Shaping a minibinder against a Nevskiaceae glutaredoxin family protein

The starting design was a 93-residue minibinder that lay with its third and fourth helices against the target, a glutaredoxin family protein from Nevskiaceae. All structures and binding outcomes here were computed, and none was measured.

Target sequence: MATADFILLGRPECHLCEDFEAELRAHWPADGALQLRVADVDDRGEWRMRYGARIPVLLDADGEVALEGRFDLQRWQAVCARVQNRGG

Starting binder sequence: SNSRLYNEIKRVIEEKLPKSISEEIIEELIRALREFLETGEIRLVSEEELEELFFKLQRARSKIRNDELADEMRELLLEFRRQREEYIREINQ

Predicted complex (target, then binder):
């Protein structure tokens, strides 16, 4: 499986996570340049301890938090702009 | 357990929440958790028990539909993590 550009951490039965994913996908660039992986925060102990109380959490390719909590379109647009400036 | 508040939180999570995820029960959980953190009773609970409790509290928060209560729980869980990290650091000195 190809390396993802972003990883969205959440849990099943998490309505905030579901709402966030729906908004993220609705505003996802249509050109197919970016890959999203959706993962359960409990899949790794490190994720659970670090992010478990903060989900939904969107991690970028460097493992840094790009967005968390509630989807914010303005912040997402800024994230996308930063990725394109990196030559991405 | 050595902590009355730990035992109370466990009872709410294990016995009350599975039967009903009402705002009243969530508010009860929040009150007990807040007192647990304010009194420092976290230091009366083993690292293993705290890790398990932290996981269960995270799952409980995920099911809260009231945004204000979910935000309140989030802040308490971040404080829980901070106090646990401080306690573990002190033990390792």
């Amino acid at each position: 499986m190809a390396t993802a550009d972003f990883i969205l951490l959440g849990r099943p039965e998490c309505h905030l996570c579901e709402d966030f994913e729906a908004e993220l996908r609705a505003h996802w660039p249509a050109d197919g340049a970016l890959q999203l992986r959706v993962a359960d925060v409990d899949d790794r102990g490190e994720w659970r301890m670090r992010y478990g109380a903060r989900i939904p959490v969107l991690l970028d390719a460097d493992g840094e938090v790009a967005l968390e909590g509630r989807f914010d379109l303005q912040r997402w647009q800024a994230v996308c702009a930063r990725v394109q400036n990196r030559g991405g | 357990s050595n902590s009355r508040l730990y035992n109370e939180i466990k009872r709410v999570i294990e016995e009350k929440l599975p039967k009903s995820i009402s705002e009243e029960i969530i508010e009860e959980l929040i009150r007990a958790l807040r007192e647990f953190l304010e009194t420092g009773e976290i230091r009366l609970v083993s690292e293993e028990e705290l890790e398990e409790l932290f996981f269960k509290l995270q799952r409980a928060r995920s099911k809260i539909r009231n945004d204000e209560l979910a935000d309140e729980m989030r802040e308490l869980l971040l404080e829980f993590r901070r106090q646990r990290e401080e306690y573990i650091r002190e033990i390792n000195q």

In helix 3, the binder's F54 and F55 rested on the target's M49, A53 and R48, while Q58 hydrogen-bonded to target R11 and the backbone of target R48. Binder R59 and K63 formed salt bridges with target D42 and E13. In helix 4, binder D67 and D71 paired with target R70, and binder R74 and R81 lay near the likewise positive target R54. Each round altered the best design so far, called the current lead.

The first round combined R61W in helix 3 with R74Q in helix 4, and predicted affinity was higher than at the start. Binder R61 had hydrogen-bonded to the backbone of target I55, whereas tryptophan spread across target A53, R54 and I55. Binder Q74 gave up a salt bridge to target E68, but shed the charge near target R54 and bonded to the backbone of target A53. Added packing and reduced repulsion may both have helped. The pair was kept.

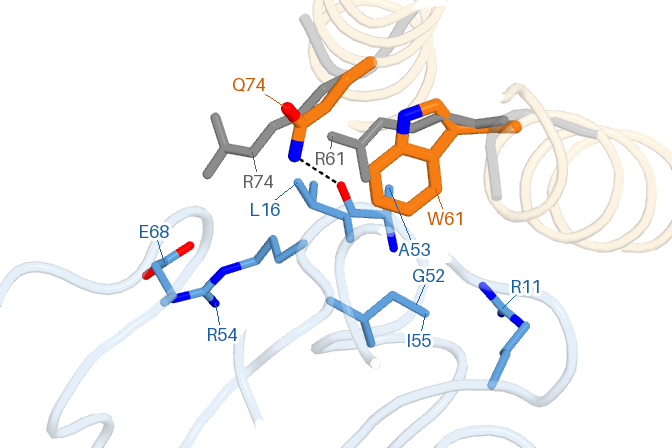
R61W and R74Q near target A53, R54, I55 and E68, with old side chains gray, new ones orange and target residues blue. These views use one predicted model apiece and draw its polar contacts as dashes; only those that persist from model to model count as bonds in the text.

The L78F variant, in helix 4, was predicted to perform worse than the current lead. Leucine had only grazed target A53 and R54. Phenylalanine settled against R54, but the binder's E51, F54 and Q58 each lost contact with part of the target. The larger ring may have nudged helix 3 out of place, so the change was dropped.

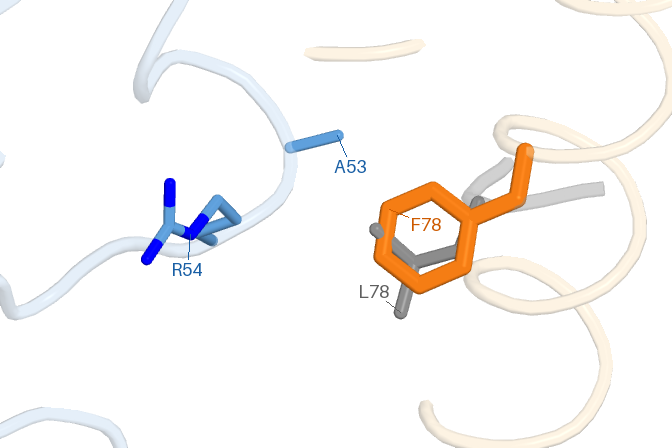
L78F beside target A53 and R54.

With R65S, in the loop between the two helices, and L78A, modelled binding deteriorated sharply. Binder R65 had only brushed target H15, and L78 was similarly peripheral. The variant could not be placed reliably on the target, and such light contacts did not explain so large a loss. Neither change was kept.

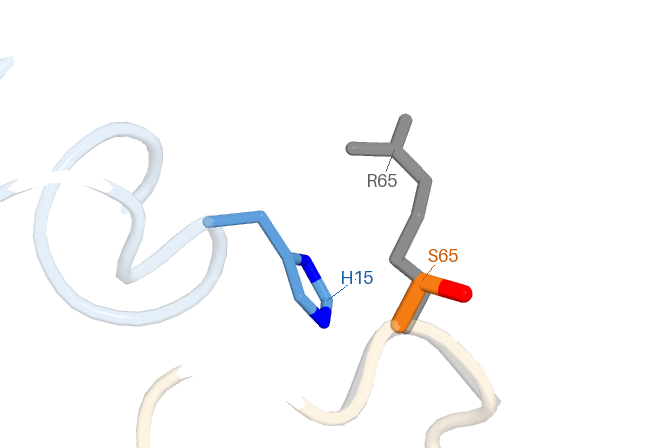
R65S near target H15, overlaid on the earlier pose.

With K63H in helix 3 and R84Q in helix 4, the complex was expected to form much less readily. Histidine reached the backbone of target E13 but, being mostly uncharged, did not keep lysine's salt bridge. Binder Q84 no longer lay on target M49 as arginine had, and binder E51 and F55 also left that methionine. Either loss could have mattered, and the current lead stood.

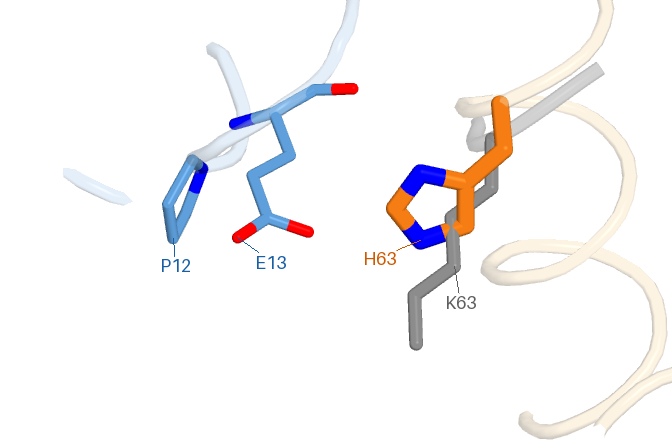
K63H beside target P12 and E13.

Next came R81Q, in helix 4, and predicted binding was enhanced. Arginine had hydrogen-bonded to the backbone of target R50, but it also held a positive charge near target R54. Glutamine merely skimmed target M49, and binder R59 now packed against target R11. Relief from repulsion plausibly outweighed the lost hydrogen bond. This variant became the current lead.

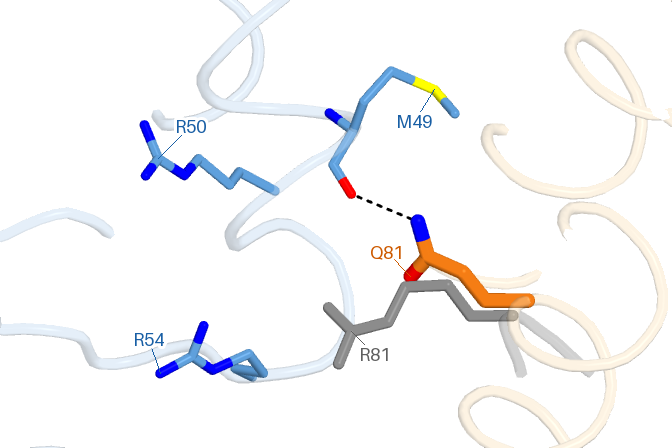
R81Q near target M49, R50 and R54.

The pairing of Q58I in helix 3 with L77H in helix 4 was computed to be strongly detrimental. Binder Q58 had bonded to target R11 and R48 while resting on G52 and A53, and binder L77 had also covered A53. No dependable binding pose emerged. Isoleucine cannot make those hydrogen bonds, and histidine is more polar than leucine, so either could have been responsible. Both were discarded.

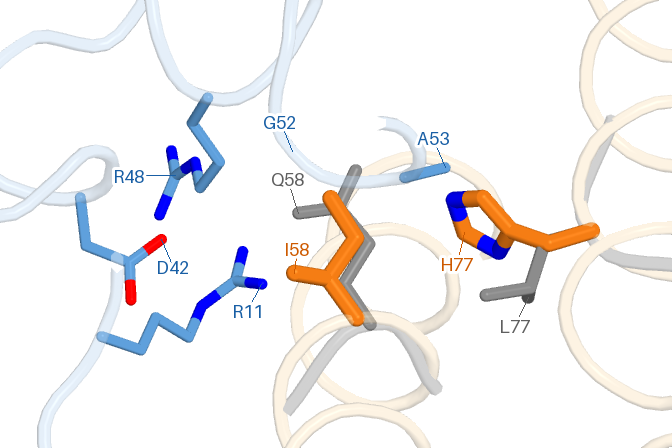
Q58I and L77H near target R11, R48, G52 and A53, overlaid on the earlier pose.

For Q58L, R65Q and Q81E together, predicted affinity was far lower than the current lead's. Binder L58 still sat on target G52 and A53, but without the bonds to R11 and R48. Binder Q65 brushed target H15 as before, and E81 had no lasting partner. The missing hydrogen bonds were a likely cause, though not an isolated one, and the set was dropped.

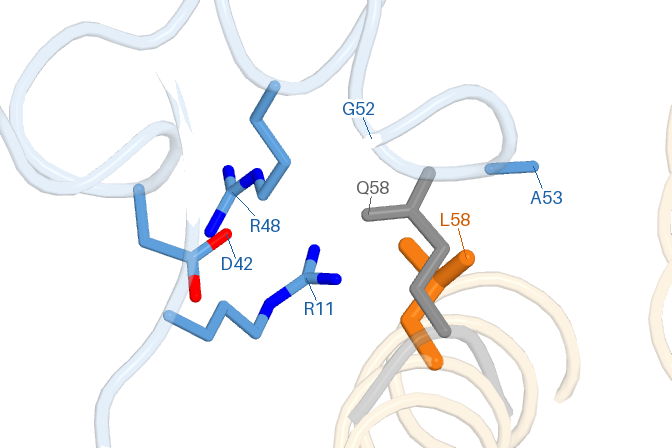
Q58L among target R11, R48, G52 and A53.

The variant carrying F55E in helix 3 and L77I performed much worse in the prediction and was set aside. Binder E55 stayed against target R48 and added a salt bridge, but I77 hardly reached target A53, and binder F54 lost that alanine too. An attractive new charge pair apparently could not make up for poorer nonpolar packing.

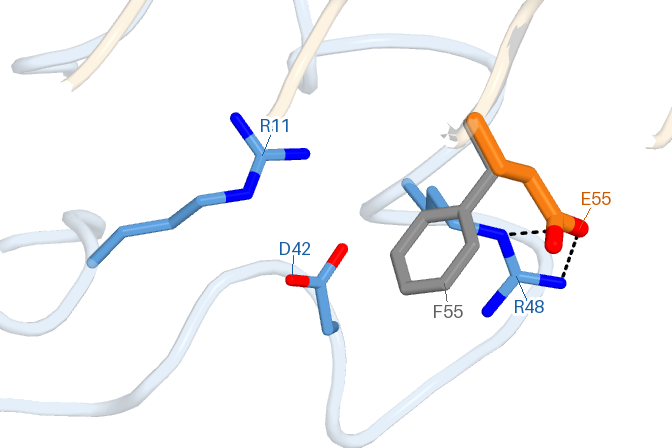
F55E near target R11, D42 and R48.

With Q58R alone, computed binding deteriorated severely. Glutamine's hydrogen bonds and close packing gave way to a variant with no trustworthy placement. Arginine is longer, cannot accept a hydrogen bond through its side chain, and would bring positive charge beside target R11 and R48. The site seemed to need glutamine's size and neutral amide, and Q58 stayed.

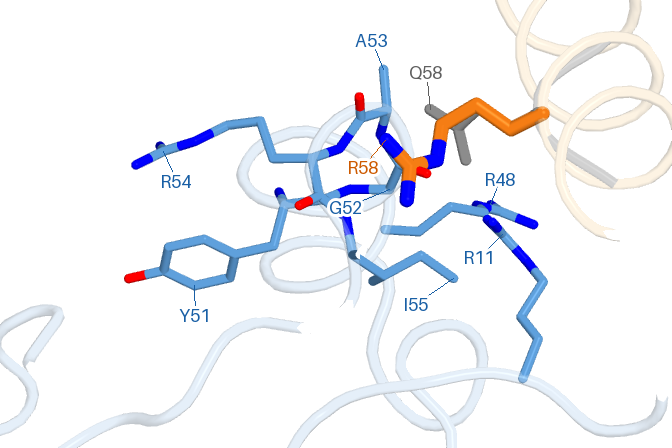
Q58R near target R11, R48, G52 and A53, overlaid on the earlier pose.

With R65Q alone, the complex was expected to form about as readily as before. Both side chains only skimmed target H15, so the charge there seemed dispensable. This also suggested that the earlier triple change had suffered from Q58L, Q81E or both. The current lead kept R65.

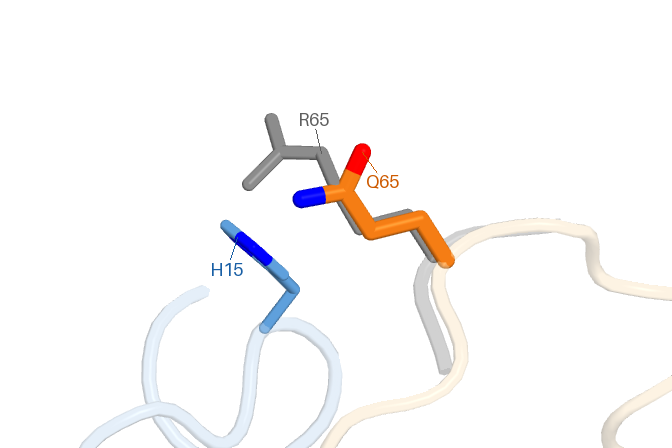
R65Q beside target H15.

When F55H was joined with L78R, predicted binding was greatly diminished. Binder H55 lay against target D42 as well as R48, but R78 found no steady partner, and binder E51 and F54 came off target M49. Arginine may have been unwelcome near target R54, or histidine a poor substitute for the nonpolar ring. Neither was retained.

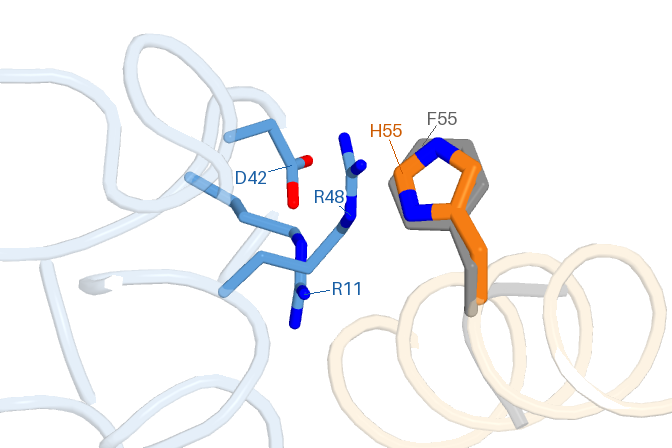
F55H near target R11, D42 and R48.

Together, F55K, W61M and R65Y were modelled as highly detrimental, and no convincing pose was found. The changes removed the binder's aromatic rings from target R48 and from the A53 to I55 stretch, and put a bulky one where target H15 had been lightly touched. Lysine may also have repelled target R48. The causes could not be separated, and all were dropped.

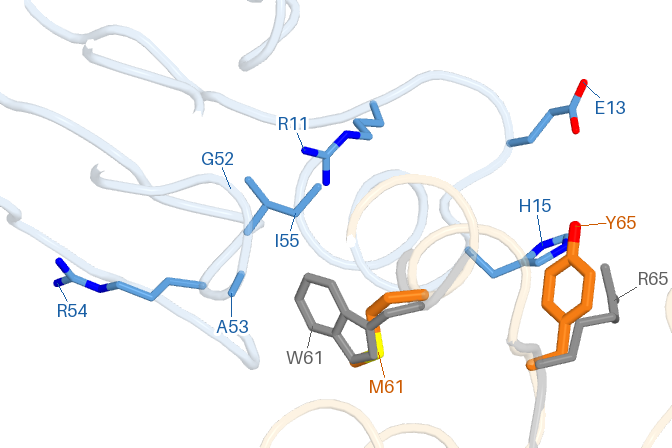
W61M and R65Y near target H15, A53, R54 and I55, overlaid on the earlier pose.

For W61I with L77M, predicted affinity was far lower, and the pair was rejected. Both original binder residues had rested on target A53, and the variant's position was uncertain. The replacements were still hydrophobic, which suggested that shape mattered too: isoleucine, for instance, offers nothing like the broad face of tryptophan.

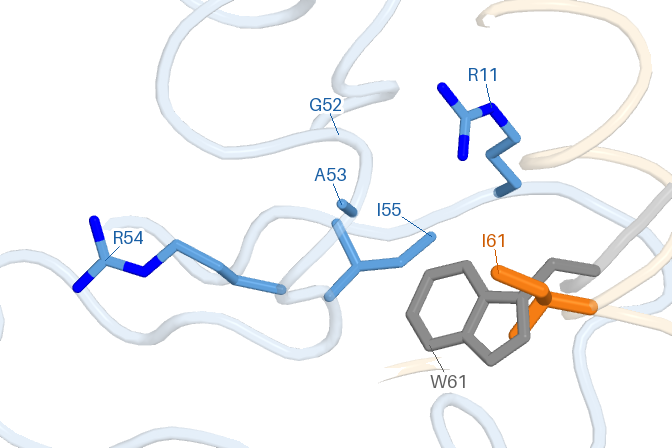
W61I near target A53, R54 and I55.

The variant with I21Q, K63R and A70I was predicted to outperform the current lead. Binder position 21, in a loop, stayed clear of the target. Binder R63 kept the salt bridge to target E13, and I70, in helix 4, just reached target L16 and R70, where alanine had made no steady contact. These modest differences did not clearly explain the gain. All three changes were carried forward.

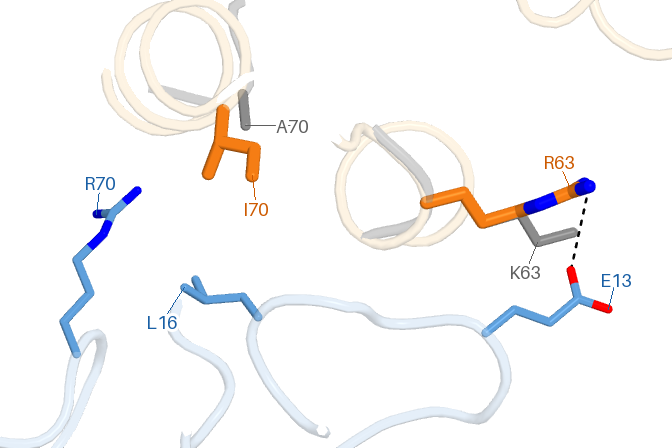
K63R and A70I near target E13, L16 and R70.

With F55N, W61R and R84M, modelled binding deteriorated greatly. Binder N55 scarcely met target R48 and left M49, as did binder M84. Binder R61 regained its bond to the backbone of target I55 at the cost of tryptophan's packing. Lost coverage across this surface was the likely reason, and the current lead stood.

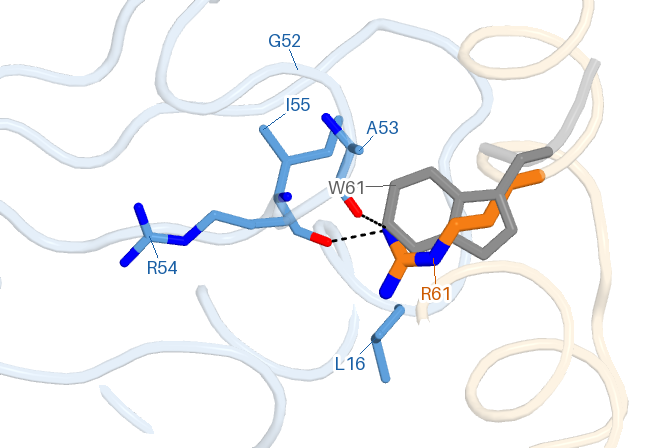
W61R near target A53, R54 and I55.

With S62L, in helix 3, the complex was expected to form far less readily. Serine had sat against target C14. Leucine touched target R11 and I55 as well, and the backbone of binder I64 gained a bond to target H15, yet binder E51, F54 and F55 all lost target M49. The bulkier side chain probably levered the helix away, so serine stayed.

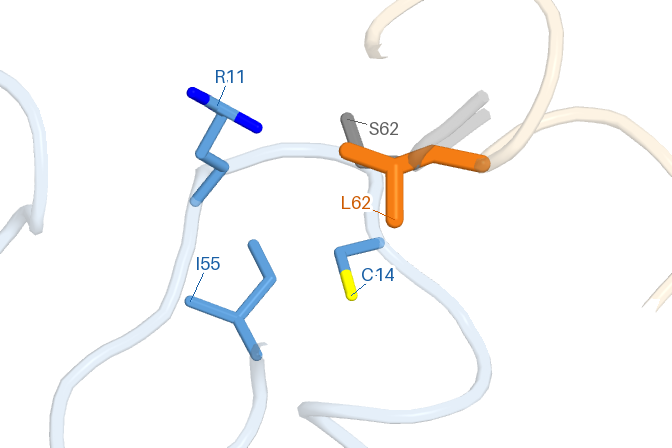
S62L among target R11, C14 and I55.

Under R63K and D67E, predicted binding was preserved at about the same level. Binder K63 still paired with target E13, and binder E67, in helix 4, with target R70. Charge seemed to matter more than exact side chain length at these sites. The current lead was left as it was.

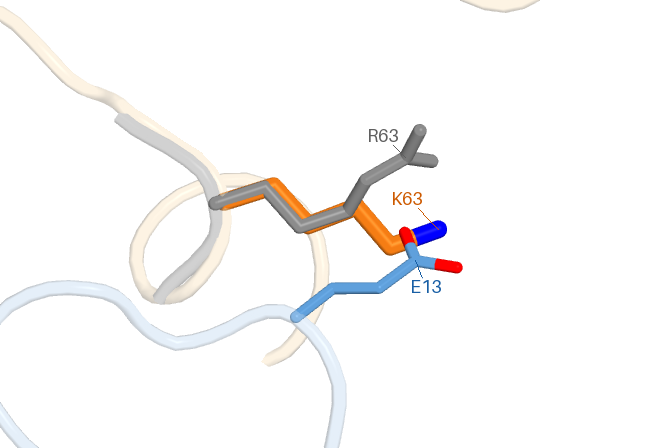
R63K beside target E13.

The combination of W61D, D71E and R84S was computed to be very detrimental, yielding no reliable pose. It replaced the binder's tryptophan with a small acid, lengthened a partner of target R70, and shortened a side chain that had lain on target M49. Lost packing was a plausible cause, though no one change could be blamed, and none was kept.

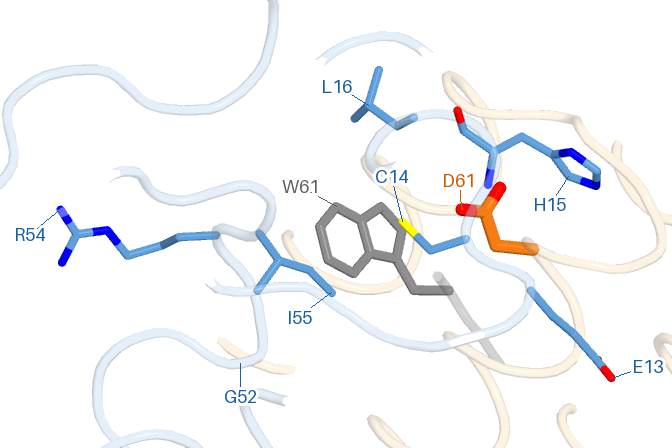
W61D near target G52, R54 and I55, overlaid on the earlier pose.

The best design overall carried I21Q, R61W, K63R, A70I, R74Q and R81Q. Its interface was modelled with confidence, and it was predicted to bind far better than the starting design.

Final binder sequence: SNSRLYNEIKRVIEEKLPKSQSEEIIEELIRALREFLETGEIRLVSEEELEELFFKLQRAWSRIRNDELIDEMQELLLEFQRQREEYIREINQ

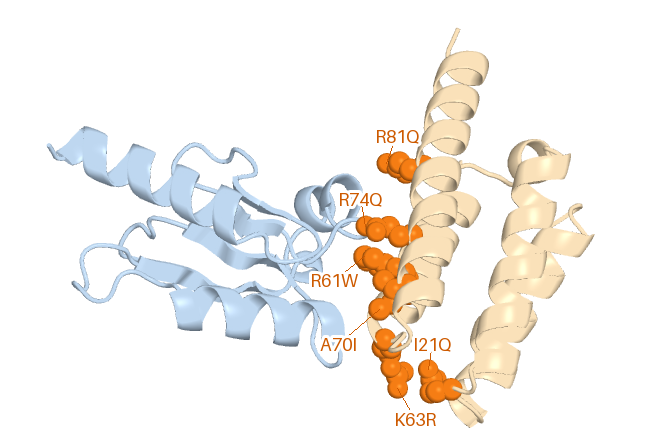
The final complex, with the target pale blue, the binder pale orange and side chains that differ from the start as orange spheres.

The predictions favored a binder that covered the target's stretch from R48 to I55, using aromatic F54, F55 and W61, supported by L77 and R84. Apart from the untested F54, replacing these always accompanied large losses, though always alongside other changes. Within that patch, binder position 58 favored glutamine for its hydrogen bonds to target R11 and R48, and position 62 favored a small serine against target C14.

Around the edge, the predictions favored lysine or arginine at binder position 63 for target E13, acids at 67 and 71 for target R70, and neutral glutamines at 74 and 81 in place of arginines near target R54. Binder R59 paired with target D42 but was never varied, and position 65 tolerated glutamine. They disfavored arginine at 58, extra bulk at 62 or 78, and new local contacts that came at the cost of packing on target M49 and A53.